Target, the DUF2283 domain-containing protein from Methanobrevibacter: MSSGKPLIKNYDYECDALMLKYDGNYDYDYSLELSNDVIVDFDINGIPCAFEFLNASKLFGFDKSSLMNIKKINVSINVTSKLIELSTLIVVLVHNKSVSNRLRNSLANNVNLPELNLAFV

Starting nanobody, numbered sequentially rather than by an antibody scheme: EVQLVESGGGVVQPGGSLRLSCVASRIILNHHLMAWYRQTPGNQRDWLATIATSDSKKYADSVKGRFTVSRDNAKNTVYLQMNSLRPEDTALYYCRDLRYDYWGQGTLVTVSS

Backbone model:
Amino acid sequence: MSSGKPLIKNYDYECDALMLKYDGNYDYDYSLELSNDVIVDFDINGIPCAFEFLNASKLFGFDKSSLMNIKKINVSINVTSKLIELSTLIVVLVHNKSVSNRLRNSLANNVNLPELNLAFV
Amino acid sequence: EVQLVESGGGVVQPGGSLRLSCVASRIILNHHLMAWYRQTPGNQRDWLATIATSDSKKYADSVKGRFTVSRDNAKNTVYLQMNSLRPEDTALYYCRDLRYDYWGQGTLVTVSS
Repeated sequence: MSSGKPLIKNYDYECDALMLKYDGNYDYDYSLELSNDVIVDFDINGIPCAFEFLNASKLFGFDKSSLMNIKKINVSINVTSKLIELSTLIVVLVHNKSVSNRLRNSLANNVNLPELNLAFV
Repeated sequence: EVQLVESGGGVVQPGGSLRLSCVASRIILNHHLMAWYRQTPGNQRDWLATIATSDSKKYADSVKGRFTVSRDNAKNTVYLQMNSLRPEDTALYYCRDLRYDYWGQGTLVTVSS
């Protein structure tokens, strides 16, 4: 039983970009690049609201065609005084078989982000 | 209602340059993941370039080194600078907002002698 904020996904096959966003209203404020090709967008209250993955097939280790068939996504973000940690689980369907991978990214918290622990599903 | 409007297309000789613009209403483009595509008649749409909210950029191999994506926050505009144009670059060019999946109507580029 996982409770989390609702998520909308959009994968663009041609540019190999995966965009995940909160399925609700938010007032975008700024972005942080946690690592190359992994970006978190924050709202005006410092709350994560979107996640951008450029070069997504290489990041997650799936073929681009598999990313067209995402079955499940779980995003967890944990912000402490020292660290911003992102964990992204993607489950794809390949010939009616589920295959998953988890991407982990972190960045030192050198900004005044509120401490939080959120999940998106 | 959000609208994306491309402009700057036209007719140019091979080796020439054009700068395309994408202007938005009711959204701030520098807060969005934006991309450029092109399409020739009877063919699928080809991705060309992406500019992220962090200003990170990606390019398709076919245009790398010739095309540059950028933005001007003061004008709420995303650009595609196209240099060393070739006849195979003839196409209808679109900008797209990947966050909300908005498309513009396109601007035509023709490269011919």

All structures and outcomes described here come from computational prediction, and none has been measured in an experiment.

## Mutant 1: K58G

The CDR2 swap K58G is predicted to be severely damaging. The binder's lysine forms a salt bridge with target D37 and rests against target L54. Glycine has no side chain to supply either contact, which may explain why the mutant cannot be placed reliably on the target.

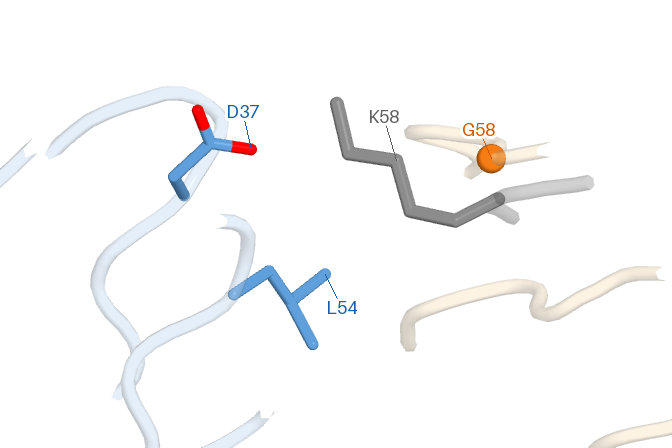
K58G beside target D37 and L54, with the old side chain gray, the new residue orange and target residues blue. These views use one predicted model apiece and draw its polar contacts as dashes; the description keeps to bonds found in a majority of the models.

## Mutant 2: T53P

T53P, also in CDR2, is predicted to diminish binding sharply relative to the starting design. The threonine hydrogen-bonds to target S31, D41 and E52, whereas the mutant has no dependable binding mode. Proline lacks both a hydroxyl and a backbone NH, so it probably cannot satisfy this polar cluster.

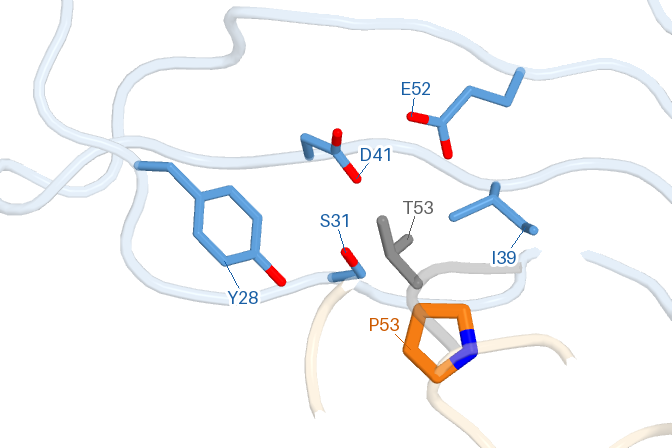
T53P among target Y28, S31, I39, D41 and E52.

## Mutant 3: L98Q

In CDR3, L98Q is predicted to be highly damaging, and the starting design stands. The leucine lies against target D12 while its backbone hydrogen-bonds to target N10. With glutamine, the complex becomes uncertain. Glutamine could in principle keep that backbone bond, so leucine's shape or nonpolar character may be what matters.

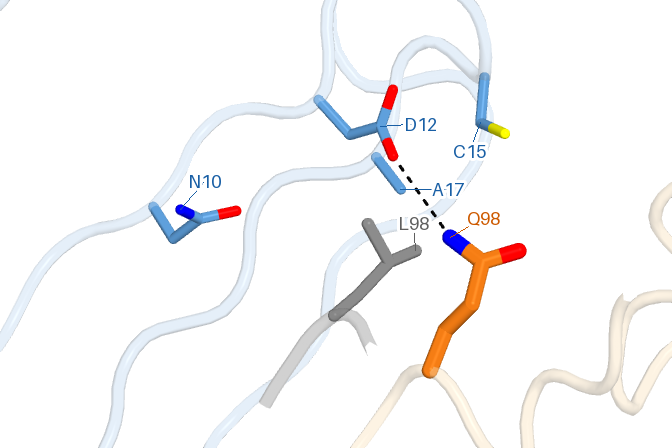
L98Q near target N10, D12, C15 and A17.

## Mutant 4: H31L and D101S

Together, H31L and D101S are predicted to be advantageous, and both are carried forward. In CDR1, position 31 gives up its contact with target Y28, but binder N30 and H32 now meet that ring, and binder L33 reaches target E52. CDR3 position 101 only grazes target N10 before and after. Resettling CDR1 or removing a negative charge near an acidic surface could account for the gain.

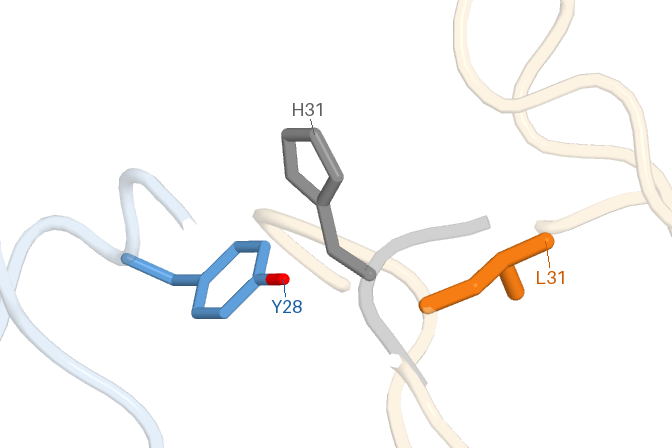
H31L beside target Y28.

## Mutant 5: S56R

Adding S56R is predicted to boost binding, making this the best design so far. The CDR2 serine scarcely reaches target E33 and L54. Arginine lies against both, forms a salt bridge with E33, and hydrogen-bonds to the side chain and backbone of target N36. Its length and charge appear to suit this patch. Elsewhere, binder S101 gains a hydrogen bond to target N10, while binder H32 leaves target Y28.

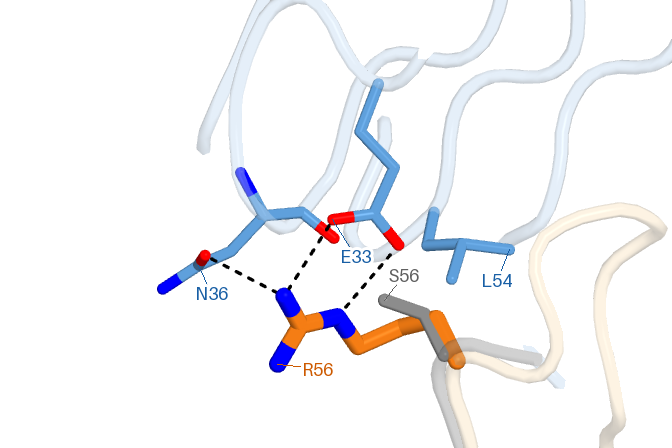
S56R with target E33, N36 and L54.

## Mutant 6: T53H and L98W

Combining T53H with L98W is predicted to be strongly damaging compared with mutant 5. Position 53 trades its hydrogen bonds to target S31, D41 and E52 for others to E33 and N36. The tryptophan spreads across target D12, A17, M19 and E52, while the nanobody shifts and its L33 loses target M19, E52 and L54. The larger rings seem to make their contacts at the expense of the original fit.

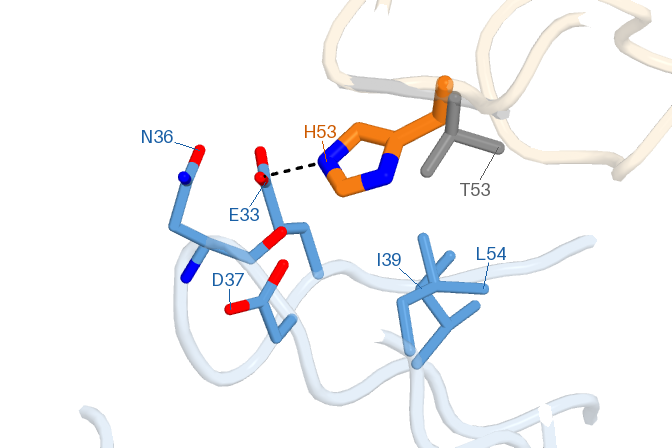
T53H near target E33, N36 and I39, with the old binder laid onto the new pose.

## Mutant 7: L33D

A large loss of binding is predicted for L33D. In the best design so far, this CDR1 leucine sits against target M19, E52 and L54, and the mutant yields no trustworthy complex. Aspartate would put a negative charge beside hydrophobic side chains and a glutamate, a likely mismatch with both.

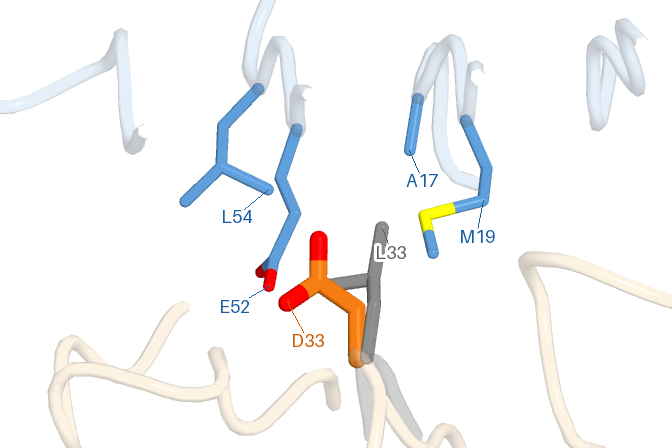
L33D laid onto the earlier design's pose, near target A17, M19, E52 and L54.

## Mutant 8: R56Y and S101T

The pair R56Y and S101T is predicted to diminish binding and is not kept. Tyrosine preserves the packing against target E33, N36 and L54 but loses arginine's salt bridge and hydrogen bonds. Threonine loses the serine's bond to target N10. New packing by binder Y37 and A52 apparently does not offset these polar losses.

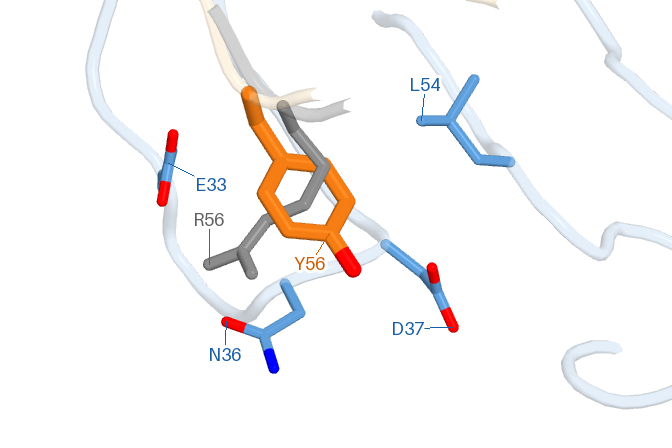
R56Y with target E33, N36, D37 and L54.

## Mutant 9: T53D

On its own, T53D is predicted to be very damaging. The threonine's hydrogen-bond partners include target D41 and E52, and with aspartate no credible arrangement emerges. Replacing a hydroxyl donor with a carboxylate probably turns attraction to these acids into repulsion.

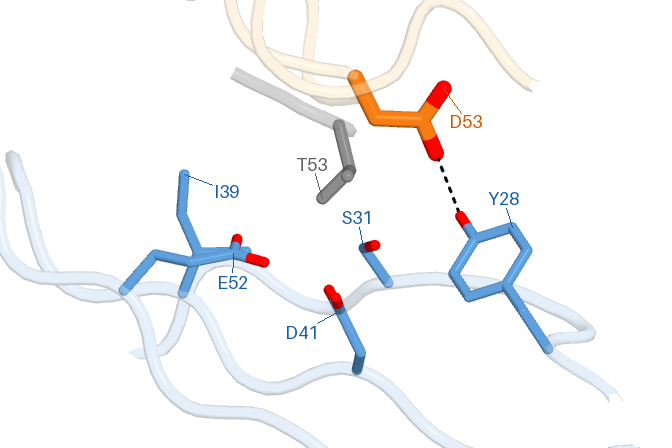
T53D among target S31, I39, D41 and E52.

## Mutant 10: N30R and T53S

N30R with T53S is predicted to diminish binding greatly, so mutant 5 remains the best design so far. Binder position 30 loses its contact with target Y28. The serine merely brushes target I39, without threonine's bonds to S31, D41 and E52, and binder S101 loses its bond to target N10. Serine retains a hydroxyl, however, and neither swap can be blamed separately.

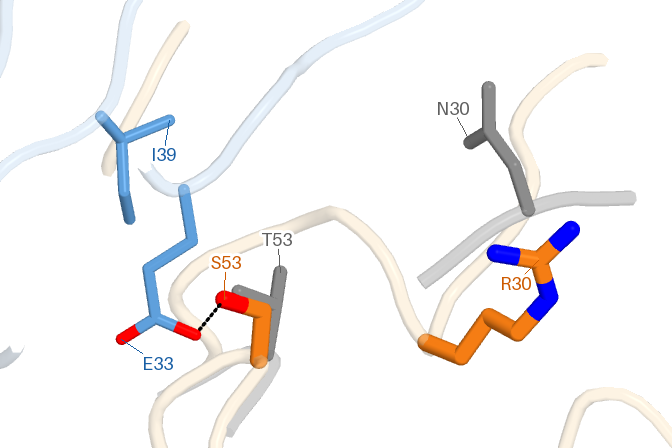
T53S and N30R with target E33 and I39, the old binder laid onto the new pose.

## Mutant 11: T53Y and R56Q

Introducing T53Y and R56Q is predicted to be severely damaging, leaving the nanobody's placement unresolved. Tyrosine may be too bulky for the site threonine occupies by target S31, D41 and E52. Neutral glutamine also cannot reproduce arginine's salt bridge with target E33.

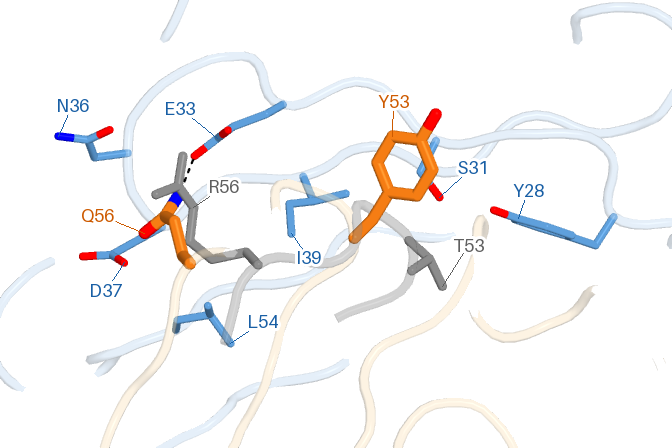
R56Q and T53Y near target Y28, S31, E33 and N36.

## Mutant 12: N30D and S54Y

Binding is predicted to fall steeply with N30D and S54Y. Beforehand, binder N30 touches target Y28, while binder S54 hydrogen-bonds to target E33 and lies against I39. The mutant's structure is too uncertain to assign contacts, though added negative charge or crowding in CDR2 could be responsible.

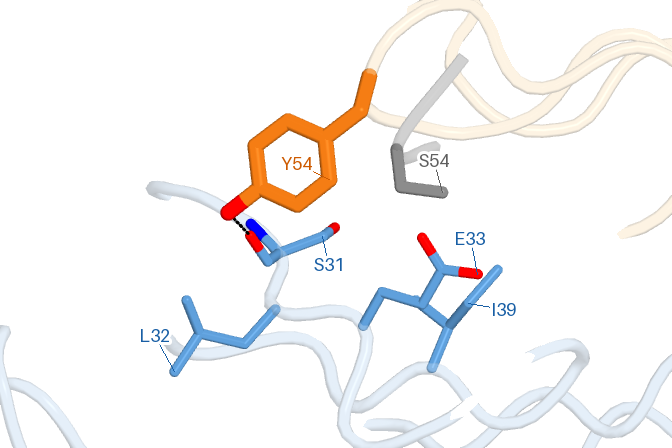
S54Y beside target S31, L32, E33 and I39.

## Mutant 13: L31H and T53S

L31H with T53S is predicted to be advantageous over mutant 5, and both swaps enter the best design so far. The restored histidine again meets target Y28. Serine keeps the hydrogen bonds to target S31, D41 and E52, although threonine's packing is gone. Binder Y37 gains target E14, but binder L33 and R56 leave target L54, and the bond from binder S101 to target N10 disappears.

These mixed changes do not fully explain the gain. They do suggest that serine can serve at position 53, and that mutant 10 suffers from N30R or from that particular combination.

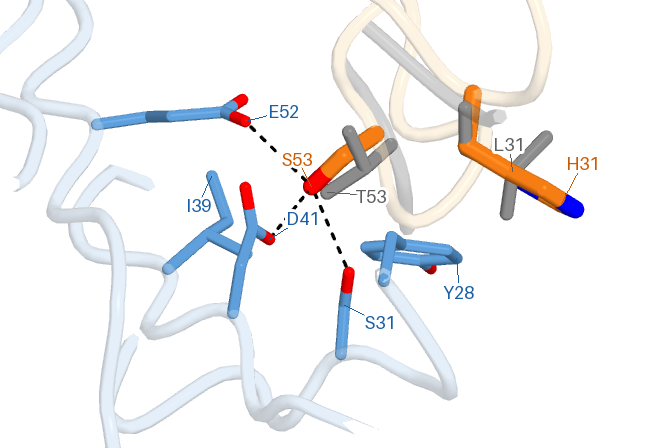
T53S and L31H with target Y28, S31, D41 and E52.

## Mutant 14: R96I

The CDR3 swap R96I is predicted to be damaging relative to mutant 13. Arginine forms a salt bridge with target D12, whereas isoleucine makes no lasting contact, and binder Y37 also loses its packing against D12. The missing charge pair likely outweighs the contacts regained by binder R56 and S101.

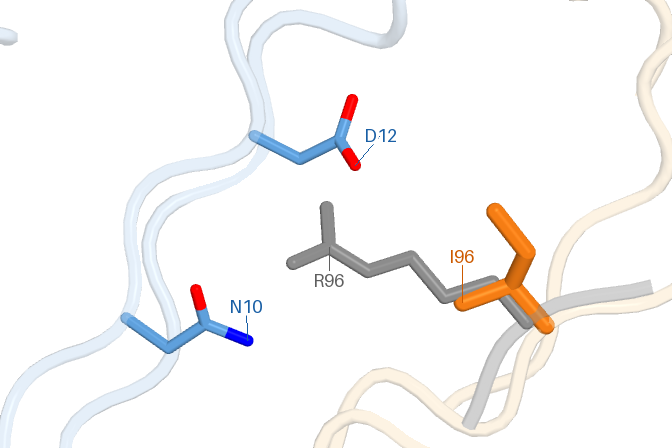
R96I near target N10 and D12.

## Mutant 15: R56G and L98E

Pairing R56G with L98E is predicted to diminish binding drastically, and no reliable complex results. Glycine removes the side chain that engages target E33 and N36. Glutamate replaces the leucine lying against target D12, where like charges could repel. Either swap might suffice.

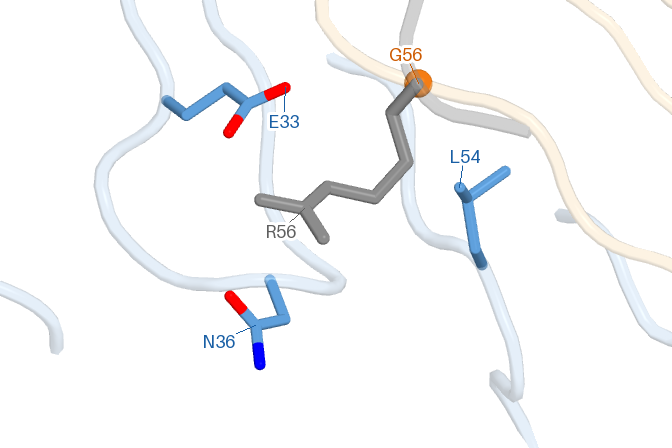
R56G laid onto the earlier design's pose, beside target E33, N36 and L54.

## Mutant 16: A52Y and L98H

A52Y and L98H are jointly predicted to be highly damaging, with no well-defined docking. The CDR2 alanine only skims target I39, E52 and L54, but that need not leave room for tyrosine. Histidine puts a polar ring where leucine meets target D12, which may also disturb the fit.

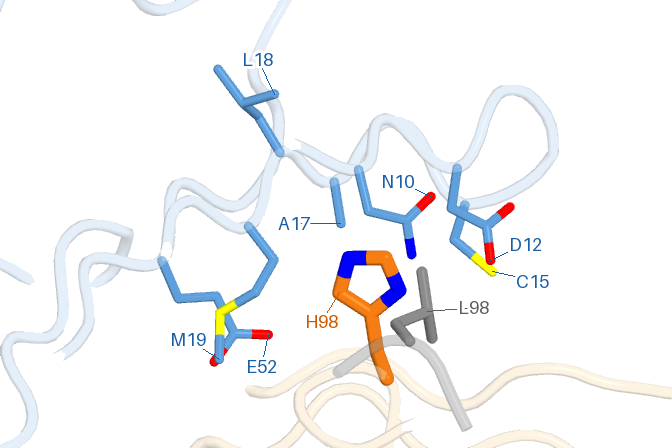
L98H among target N10, D12, A17 and M19.

## Mutant 17: H31F and L98S

For H31F with L98S, predicted binding is much weaker. Phenylalanine does not hold histidine's contact with target Y28. Serine keeps the backbone bond to target N10 but loses leucine's packing against D12. Binder L33 moves from target M19 to A17 and L54, and binder R99 loses its bond to target Y26. The backbone bond alone seems insufficient, although H31F may share the cost.

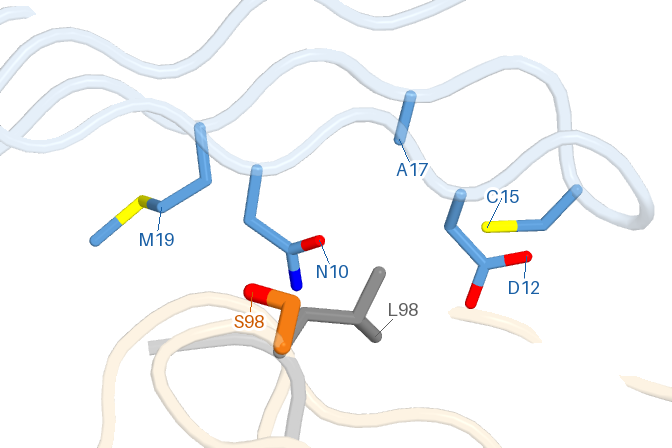
L98S near target N10, D12, A17 and M19.

## Mutant 18: S53N and R96N

The swaps S53N and R96N are predicted to be strongly damaging, and the bound orientation becomes uncertain. Asparagine at 96 cannot form the salt bridge to target D12. At 53, its larger amide may fit poorly where serine bonds to target S31, D41 and E52.

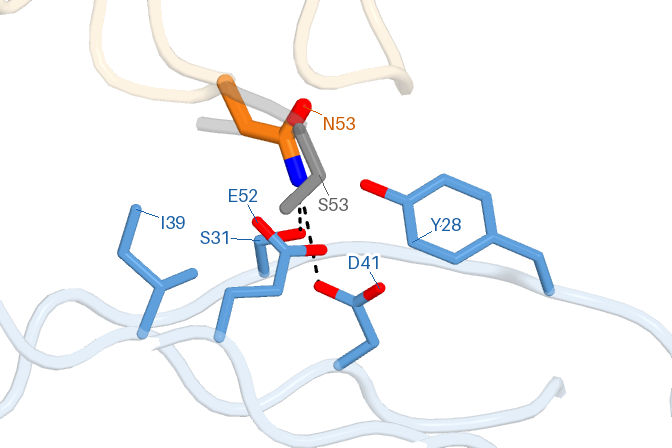
S53N among target S31, I39, D41 and E52.

## Mutant 19: S53P and Y100D

S53P with Y100D is predicted to diminish binding substantially, and neither is kept. Proline touches target Y28 but forfeits serine's hydrogen bonds. In CDR3, aspartate replaces tyrosine's packing against target K21 with a salt bridge, while binder R99 comes close to that like-charged lysine. In line with mutant 2, the lost bonds at 53 plausibly outweigh the new charge pair.

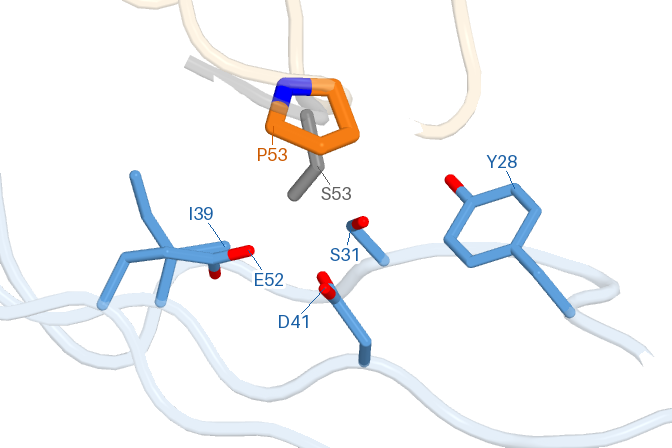
S53P with target Y28, S31, D41 and E52.

## The resulting design

The best design overall is mutant 13: EVQLVESGGGVVQPGGSLRLSCVASRIILNHHLMAWYRQTPGNQRDWLATIASSDRKKYADSVKGRFTVSRDNAKNTVYLQMNSLRPEDTALYYCRDLRYSYWGQGTLVTVSS

It differs from the start by T53S, S56R and D101S, with position 31 back to histidine. It is predicted to bind far better than the starting nanobody, and its interface is modelled with confidence.

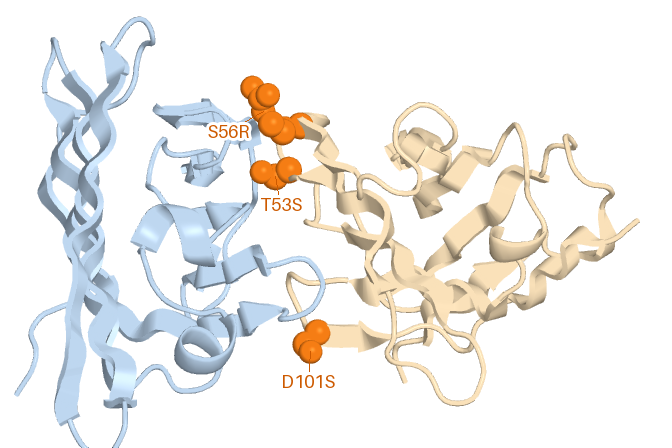
The whole final complex, with the target pale blue, the binder pale orange and the side chains that differ from the start as orange spheres.

## What the target wants from a binder

The predictions favor positive side chains facing the target's acidic residues: binder R56 at E33, K58 at D37, R96 at D12 and R99 at D41. Single swaps support the first three, while R99 is untested. At binder position 53, they favor a small hydroxyl residue, serine or threonine, that can hydrogen-bond to target S31, D41 and E52.

Around these polar anchors, leucine is favored at binder positions 33 and 98, against target M19 and D12 respectively. Binder H31 at target Y28 and S54 at target E33 also appear suitable, though that evidence comes only from paired swaps. The binder's framework residues Y37 and W47, never varied, cover the stretch from target D12 to C15.

The predictions argue against acidic residues at binder positions 33 and 53, proline at 53, glutamine at 98, and removal of the salt-bridging side chains. Bulky rings at 52 to 54 and other replacements at 98 also fare poorly, although only tested in combination. New contacts appear worthwhile chiefly when they leave the central hydrogen bonds and charge pairs intact.